Designing a minibinder for an M67 metallopeptidase

The target is an M67 family metallopeptidase, or possibly one domain of it, from an unclassified Chloroflexota bacterium.

Target sequence: MNFFIKRAALANIEQLAREGFPYEICGFLGGSVLGQAIELKPTRNISGQPQVEYNIAPEQTLETLLAFEVRGMKLTGVYHSHPRYPARPSQTDIRLADLPGVMYLITSVYENNNGTLDCETRAYRIEKGRAHETKLEVI

Starting 90-residue minibinder: MKYIRLVTKNDPELVRLIRRALEQNPSFTKESDNEYSAPISDVSLRFIEDEESDTLYLEIRGPDDEAEKLAEFFIKSLGFEVVEEREVEQ

Folding the sequences together gives this model.
Amino acid sequence: MNFFIKRAALANIEQLAREGFPYEICGFLGGSVLGQAIELKPTRNISGQPQVEYNIAPEQTLETLLAFEVRGMKLTGVYHSHPRYPARPSQTDIRLADLPGVMYLITSVYENNNGTLDCETRAYRIEKGRAHETKLEVI
Amino acid sequence: MKYIRLVTKNDPELVRLIRRALEQNPSFTKESDNEYSAPISDVSLRFIEDEESDTLYLEIRGPDDEAEKLAEFFIKSLGFEVVEEREVEQ
């Protein structure tokens, strides 16, 4: 099944990933229904190893989840970036993924020969220690 | 390490919402019915309901900056007030 993301939301994720290079950025995605992302909430990465790892600031997680609850918005995804490595979940990403129905979006950021940064974003459903790529559709 | 104790009026709906948000938060692990920890940031929090005074306490422990940021969220966004703040050992 596909995961649907608003064009503006995907563009924002990729811009944040470029701006944060070479550090991992992270945040949440919200939608009216599961399988959809129409809004993002950027968060701080508080990892001690932010070039290869992300950890979302706990107070921003609480803020986002409560704000979504009050607004009737669903938490539909979590995004983070991979500077200089593929848009595939690491073993750490897989271990930490424990939300049912939530999509994990990973944006690879890599340097071009002309000094610009390009992005590739992929979506994964991660359940019980396994990751399955899901087609990401822009809406 | 810092210990911060917060207080607000005991509101069962507020407690339910906070518990749900913590349990949906991939950064937190439920340690018991009233205790949650975020092991990577090394913070923990504990709810204490005092039915006699209709009061909800929230205890936060962790590294100074992380504990303060978590406390600041509860203070600014949910109306908790600081009752006690002190440096502590592990």
């Amino acid at each position: 099944m596909n995961f649907f993301i608003k064009r503006a939301a995907l563009a924002n994720i990729e811009q944040l990933a470029r701006e944060g290079f070479p550090y991992e950025i992270c945040g949440f995605l919200g939608g009216s229904v599961l399988g959809q992302a129409i809004e993002l909430k950027p968060t701080r990465n508080i990892s001690g190893q932010p070039q290869v790892e992300y950890n979302i600031a706990p107070e921003q997680t609480l803020e986002t989840l409560l704000a979504f609850e009050v607004r009737g918005m669903k938490l539909t995804g979590v995004y983070h970036s991979h500077p200089r490595y593929p848009a595939r979940p690491s073993q750490t990403d897989i271990r930490l993924a424990d939300l049912p129905g939530v999509m994990y979006l990973i944006t690879s950021v890599y340097e071009n020969n002309n000094g610009t940064l390009d992005c590739e974003t992929r979506a994964y459903r991660i359940e019980k220690g396994r990751a399955h790529e899901t087609k990401l559709e822009v809406i | 390490m810092k210990y911060i104790r917060l207080v607000t009026k005991n509101d069962p709906e507020l407690v339910r919402l906070i518990r749900r948000a913590l349990e949906q938060n991939p950064s937190f692990t439920k340690e018991s019915d009233n205790e949650y920890s975020a092991p990577i940031s090394d913070v923990s929090l504990r709810f204490i309901e005092d039915e006699e005074s209709d009061t909800l306490y929230l205890e936060i422990r962790g590294p100074d900056d992380e504990a303060e940021k978590l406390a600041e969220f509860f203070i600014k966004s949910l109306g908790f007030e600081v009752v006690e703040e002190r440096e502590v050992e592990q």

The site centers on the target's helical stretch from Pro58 to Val70, with Arg44, Lys74 and the Asp98 to Pro100 loop nearby. Every structure and outcome here is computed, and none comes from an assay.

Each step edits the running best, and only improvements carry forward. Edited residues are always the binder's, and the residues they touch are the target's.

Q: The starting design cannot be placed reliably, so its contacts are unknown. With L17I and Q24N in helix 1, N25F in the following loop and F73V in helix 2, does it gain or lose predicted affinity?

A: It gains a great deal and becomes the running best. Ile17 meets target Glu69 and Val70, Asn24 meets Leu65, and Val73 meets Glu59, Leu62 and Glu63. Phe25 covers Pro58, Thr61, Leu62 and Leu65. Burying that greasy patch plausibly helps, though the four edits share the credit.

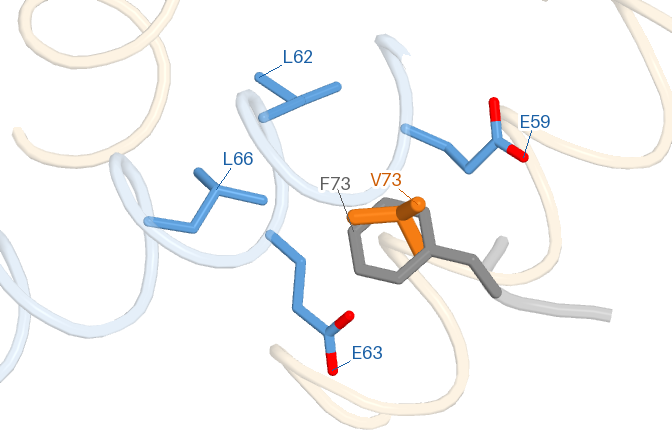
F73V beside target Glu59, Leu62, Glu63 and Leu66, with the old side chain gray, the new one orange and the target's residues blue. Only one of the repeated predictions is pictured each time, with dashes for its possible hydrogen bonds; a bond that most other predictions lack is treated as absent in the text.

Q: Ile17, Asn24 and Phe25 hold those new contacts, while Lys69 in helix 2 rests on target Glu59. Would I17L, N24Q, F25Y and K69E make the modelled complex more or less stable?

A: Much less stable. Leu17 keeps the same partners, but Gln24 only grazes the target, and Tyr25 trades Leu62 for Leu99. The binder's new Glu69 probably repels target Glu59.

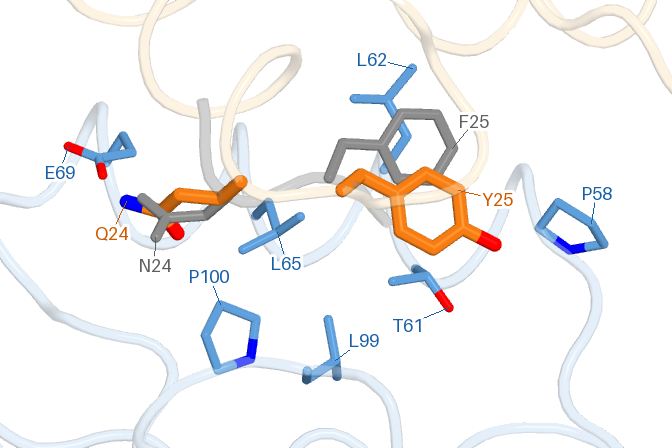
F25Y and N24Q with target Pro58, Thr61, Leu62, Leu65 and Leu99.

Q: Ser41, in a loop, has no lasting contact, and Ser77 in helix 2 brushes target Glu63 and Leu66. Would S41G and S77L give a stronger or weaker predicted binder?

A: Stronger, and both edits join the running best. Leu77 lies against target Glu63 and Ala67, likely burying more surface than serine can. Gly41 skims Pro58, and neighboring Ile40 settles onto it, although Val73 loses Glu59 and Leu62.

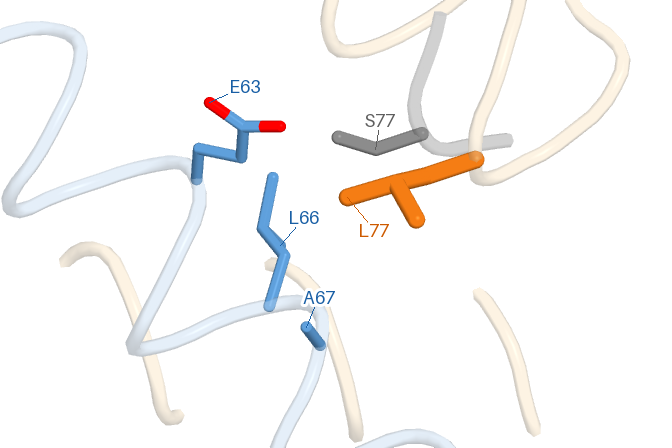
S77L with target Glu63, Leu66 and Ala67.

Q: Leu22 in helix 1 grazes target Leu62, and Ile40 in strand 3 rests on Pro58 and Leu62. Which way does predicted affinity move with L22H and I40V?

A: Sharply downward, leaving no reliable placement. A polar histidine and a shorter valine may both cover Leu62 poorly.

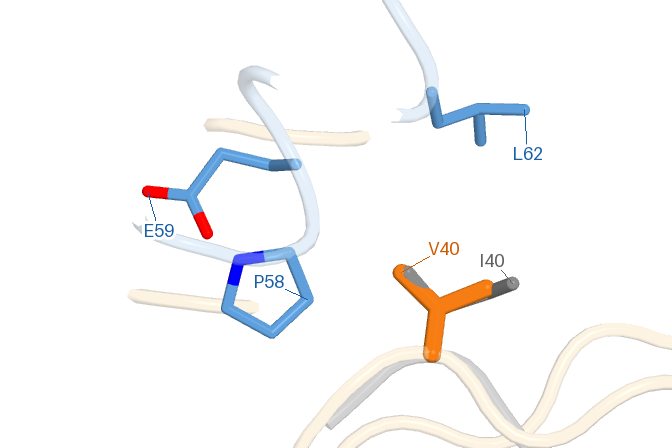
I40V laid onto the earlier pose, near target Pro58, Glu59 and Leu62.

Q: Ile17 touches target Glu69 and Val70, Ile40 touches Pro58 and Leu62, Leu45 in strand 4 skims Leu62, and Leu77 touches Glu63 and Ala67. Do I17E, I40A, L45E and L77I gain or lose predicted affinity?

A: They lose heavily, and the binder finds no dependable position. Likely costs include an acid facing target Glu69 and an alanine too small to cover Pro58.

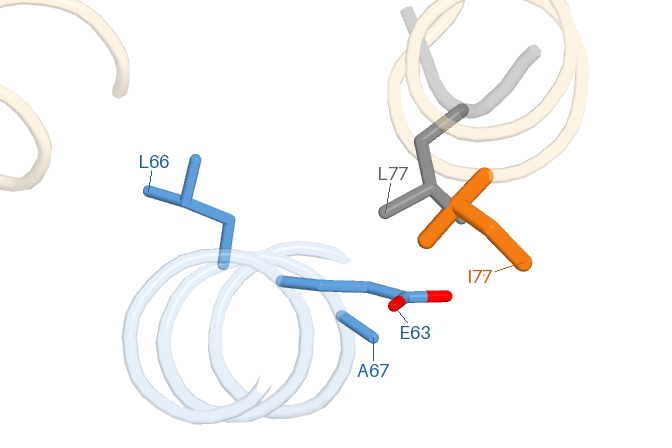
L77I with target Glu63, Leu66 and Ala67.

Q: Leu45 skims target Leu62, while Val15, Glu72 and Val82 have no regular partner. Would V15A, L45I, E72S and V82I make the modelled complex more or less stable?

A: About equally stable, so the running best stays. None of the new side chains holds a contact, though binder Val73 regains Leu62. These positions seem peripheral to the interface.

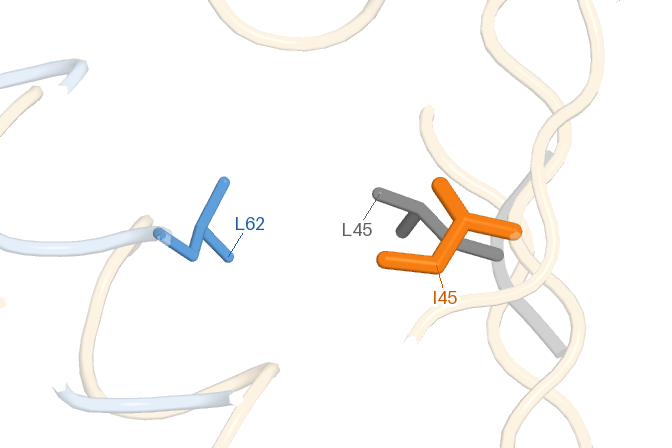
L45I near target Leu62.

Q: In helix 2, Leu70 meets target Glu59 and Leu62, Val73 meets Glu63, Phe74 meets Leu62 and Leu66, and Leu78 meets Leu66. Would L70H, V73Y, F74W and L78I give a stronger or weaker predicted binder?

A: Far weaker, with no trustworthy placement. Three larger or more polar rings probably crowd a closely fitted face.

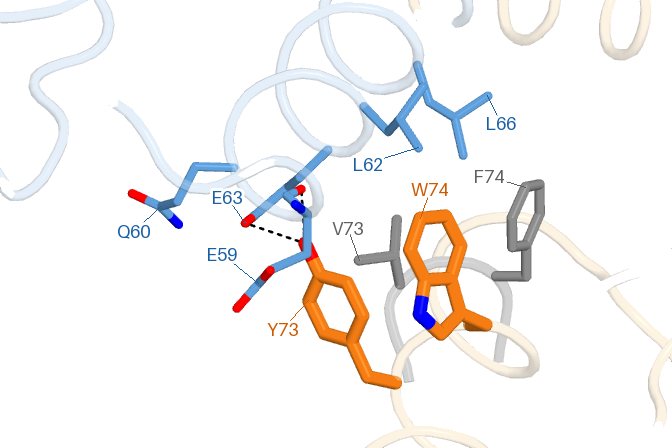
V73Y and F74W with target Glu59, Leu62, Glu63 and Leu66.

Q: Ile17 contacts target Glu69 and Val70, Leu70 contacts Glu59 and Leu62, Lys69 sits near the similarly charged Arg44, and Val43 has no partner. Which way does predicted affinity move with I17L, V43S, K69D and L70M?

A: Steeply downward. The binder shifts, putting Leu17 on target Glu59 and Met70 on target Glu69, while Ala21 leaves Leu65 and Ile40 leaves Pro58. Any charge relief from Asp69 appears outweighed by the lost fit.

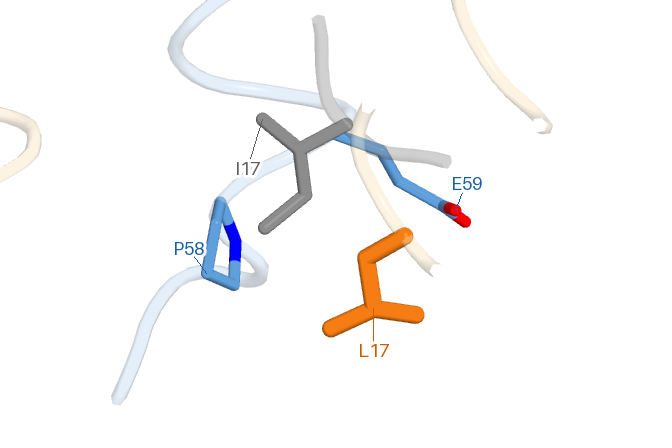
I17L near target Pro58 and Glu59, with the old binder laid onto the new pose.

Q: Ile17 leans on target Glu69 and Val70, and Asn24 on Leu65. Do I17M and N24E gain or lose predicted affinity?

A: They lose a lot. Met17 keeps both partners, but Glu24 merely brushes Leu65, Leu99 and Pro100, and binder Ile40 slips off Pro58. As with glutamine, the longer side chain at 24 may fit less snugly.

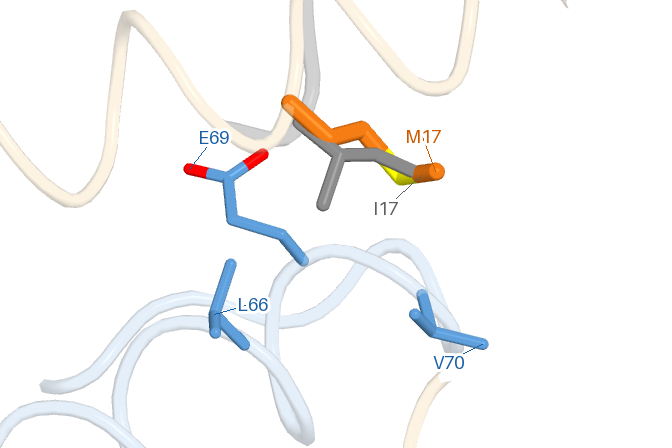
I17M with target Leu66, Glu69 and Val70.

Q: Phe25 covers target Thr61, Leu62 and Leu65, and Lys69 lies near Arg44. Would F25V and K69L make the modelled complex more or less stable?

A: Considerably less stable. Leu69 reaches target Glu59, but Val25 misses Leu65, and binder Ile40 loses Pro58. Valine may be too small to replace the ring.

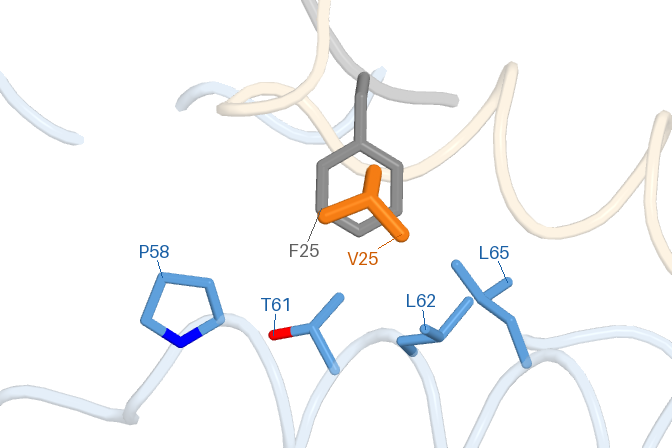
F25V with target Pro58, Thr61, Leu62 and Leu65.

Q: Ile18 in helix 1 grazes target Leu66, and Phe25 spans Thr61, Leu62 and Leu65. Would I18N and F25Y give a stronger or weaker predicted binder?

A: Much weaker. Asn18 makes no lasting contact, and Tyr25 abandons the patch for Leu66. The added hydroxyl may suit the patch poorly, or asparagine may unsettle helix 1.

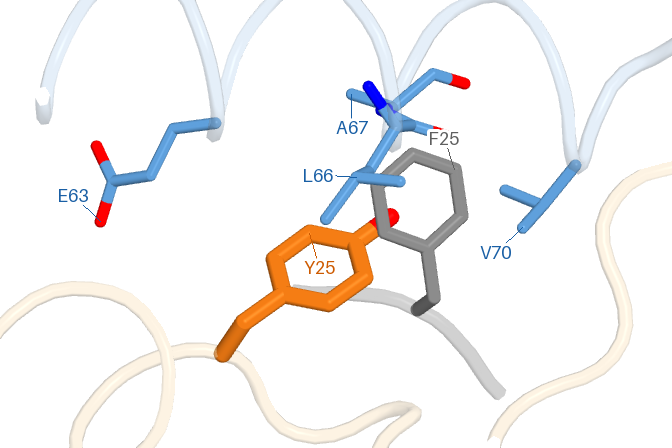
F25Y near target Glu63, Leu66, Ala67 and Val70, with the old binder laid onto the new pose.

Q: Ile17 touches target Glu69 and Val70, Arg20 lies against Glu69 near the positive Lys74, Ala21 nestles against Leu65 and Leu66, and Leu45 skims Leu62. Which way does predicted affinity move with I17N, R20E, A21V and L45Q?

A: Far downward, and the placement becomes uncertain. Glu20 would face target Glu69, Asn17 gives up nonpolar surface, and valine may not fit where alanine does.

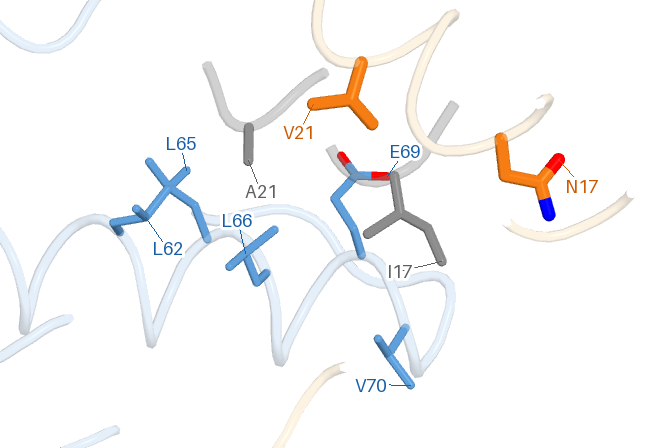
A21V and I17N laid onto the earlier pose, with target Leu65, Leu66, Glu69 and Val70.

Q: Phe25 covers target Thr61, Leu62 and Leu65, Gly41 skims Pro58, Lys69 is near Arg44, and Leu77 meets Glu63 and Ala67. Do F25Q, G41I, K69V and L77W gain or lose predicted affinity?

A: They lose substantially. Gln25 keeps the same partners, Ile41 and Val69 reach Glu59, and Trp77 hydrogen-bonds to Glu63. However, binder Asn24 leaves Leu65 and Ile40 leaves Pro58. The added contacts may not repay those losses and a polar amide on a greasy patch.

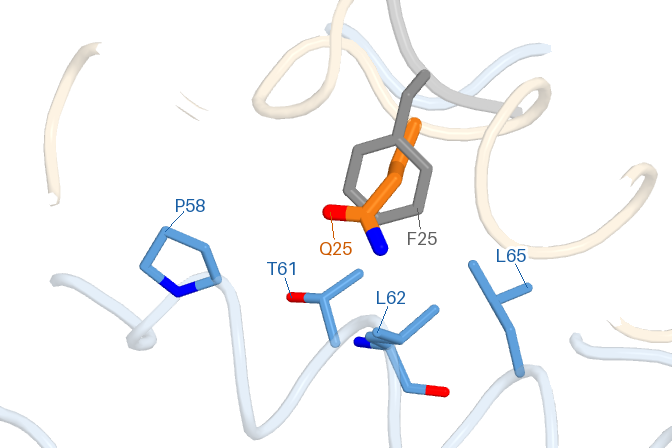
F25Q with target Pro58, Thr61, Leu62 and Leu65.

Q: Gly41 brushes target Pro58, and Leu70 presses on Glu59 and Leu62. Would G41E and L70V make the modelled complex more or less stable?

A: Far less stable, with no convincing placement. Valine may fall short of Leu62, and Glu41 could strain the loop or repel target Glu59.

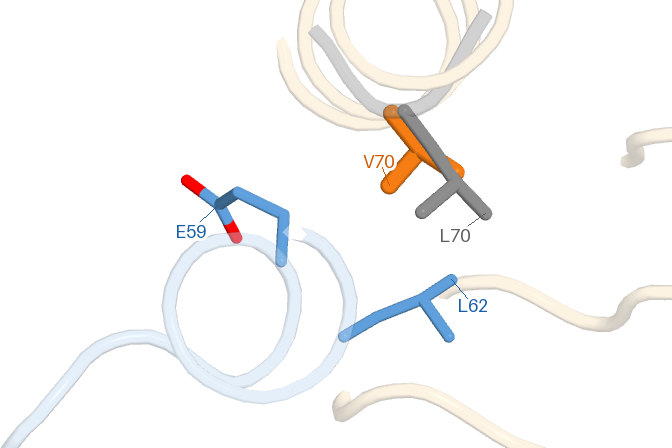
L70V laid onto the earlier pose, beside target Glu59 and Leu62.

Q: Ile17 meets target Glu69 and Val70, Ile18 grazes Leu66, Phe25 covers Thr61, Leu62 and Leu65, and Leu77 meets Glu63 and Ala67. Would I17M, I18V, F25L and L77F give a stronger or weaker predicted binder?

A: Weaker by a wide margin, and the binder cannot be placed with confidence. All four remain hydrophobic, which suggests that shape matters too.

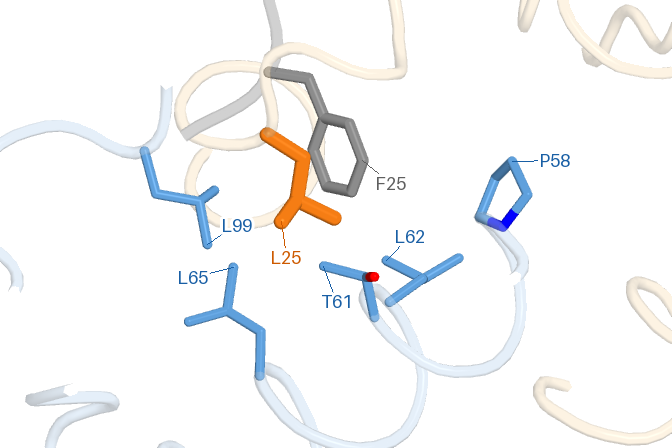
F25L with target Pro58, Thr61, Leu62, Leu65 and Leu99.

Q: Lys2, Thr29 and Val82 in strands, and Asp42 in a loop, have no lasting target contacts. Which way does predicted affinity move with K2L, T29V, D42N and V82K?

A: It stays about level, and the edits are not kept. The replacements also stay clear of the target, which probably explains the tolerance.

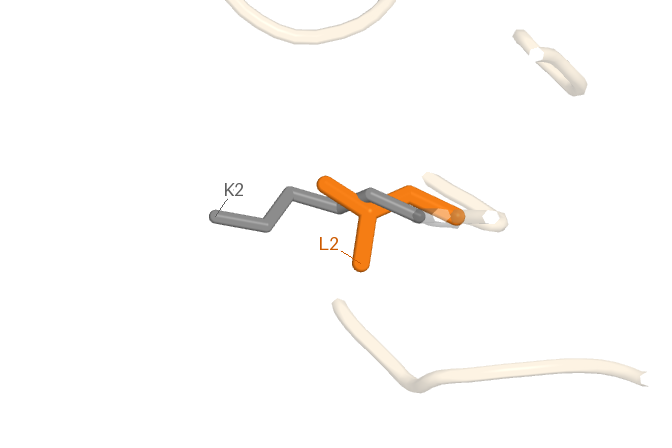
K2L, with no target residue close enough to draw.

Q: Arg16 brushes target Glu69, Ile40 rests on Pro58 and Leu62, Val73 on Glu63, and Leu77 on Glu63 and Ala67. Do R16H, I40Y, V73L and L77K gain or lose predicted affinity?

A: They lose markedly. Leu73 adds Leu62 and Leu66, but His16 loses contact, Tyr40 keeps only Pro58, and Lys77 just grazes Glu63. An opposite charge at 77 seems a poor substitute for close nonpolar contact.

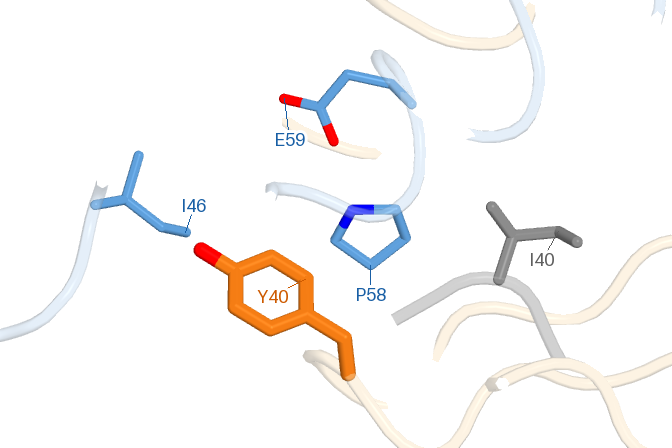
I40Y near target Ile46, Pro58 and Glu59, with the old binder laid onto the new pose.

Q: Phe25 sits on target Thr61, Leu62 and Leu65, and Pro26 skims Asp98. Would F25E and P26D make the modelled complex more or less stable?

A: Much less stable. The binder docks differently, with Glu25 forming a salt bridge to target Lys41 and lying against Ala67 and the similarly charged Glu63. Asp26 holds no contact. Two acids likely cannot replace a ring buried among leucines.

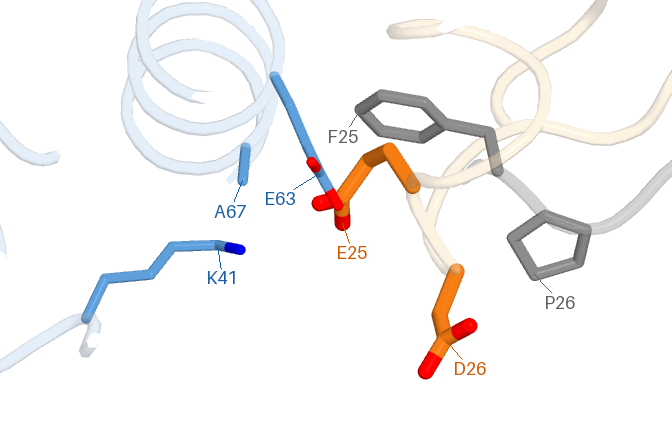
F25E and P26D with target Lys41, Glu63 and Ala67, the old binder laid onto the new pose.

The best design overall comes from step 3 and carries L17I, Q24N, N25F, S41G, F73V and S77L. Its interface is confidently modelled, and its predicted binding is far better than that of the start.

Final sequence: MKYIRLVTKNDPELVRIIRRALENFPSFTKESDNEYSAPIGDVSLRFIEDEESDTLYLEIRGPDDEAEKLAEVFIKLLGFEVVEEREVEQ

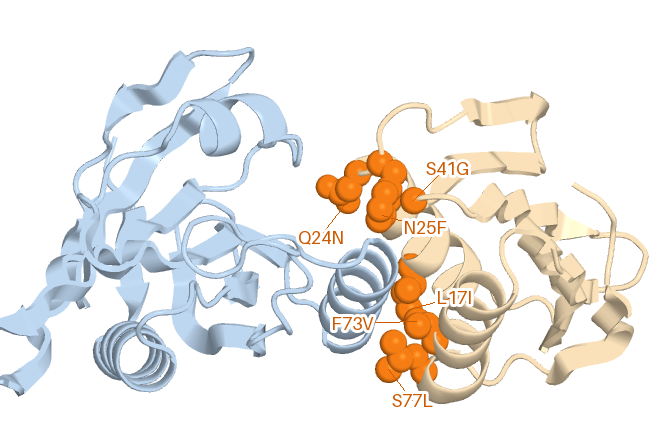
The final complex, with the target pale blue, the binder pale orange and side chains that differ from the start as orange spheres.

The predictions favor a closely fitted hydrophobic face around target Leu62, Leu65 and Leu66. On one side, the binder offers branched Ile17 to Glu69 and Val70, Arg20 to Glu69, small Ala21 to Leu65 and Leu66, compact Asn24 to Leu65, and the Phe25 ring to Thr61, Leu62 and Leu65. On the other, binder Leu70, Phe74 and Leu78 cover Leu62 and Leu66, while Val73 and Leu77 lie along Glu63. Binder Ile40, next to a glycine, caps Pro58 and Leu62.

The predictions disfavor acids facing the target's glutamates, polar replacements for the hydrophobic contacts, and even modest reshaping of those side chains. Every variant replacing binder Lys69 also fares worse, despite its closeness to target Arg44. Since edits always come in groups, these preferences are inferences. The apparent room for change lies away from the interface, at binder positions such as 2, 15, 29, 42, 72 and 82.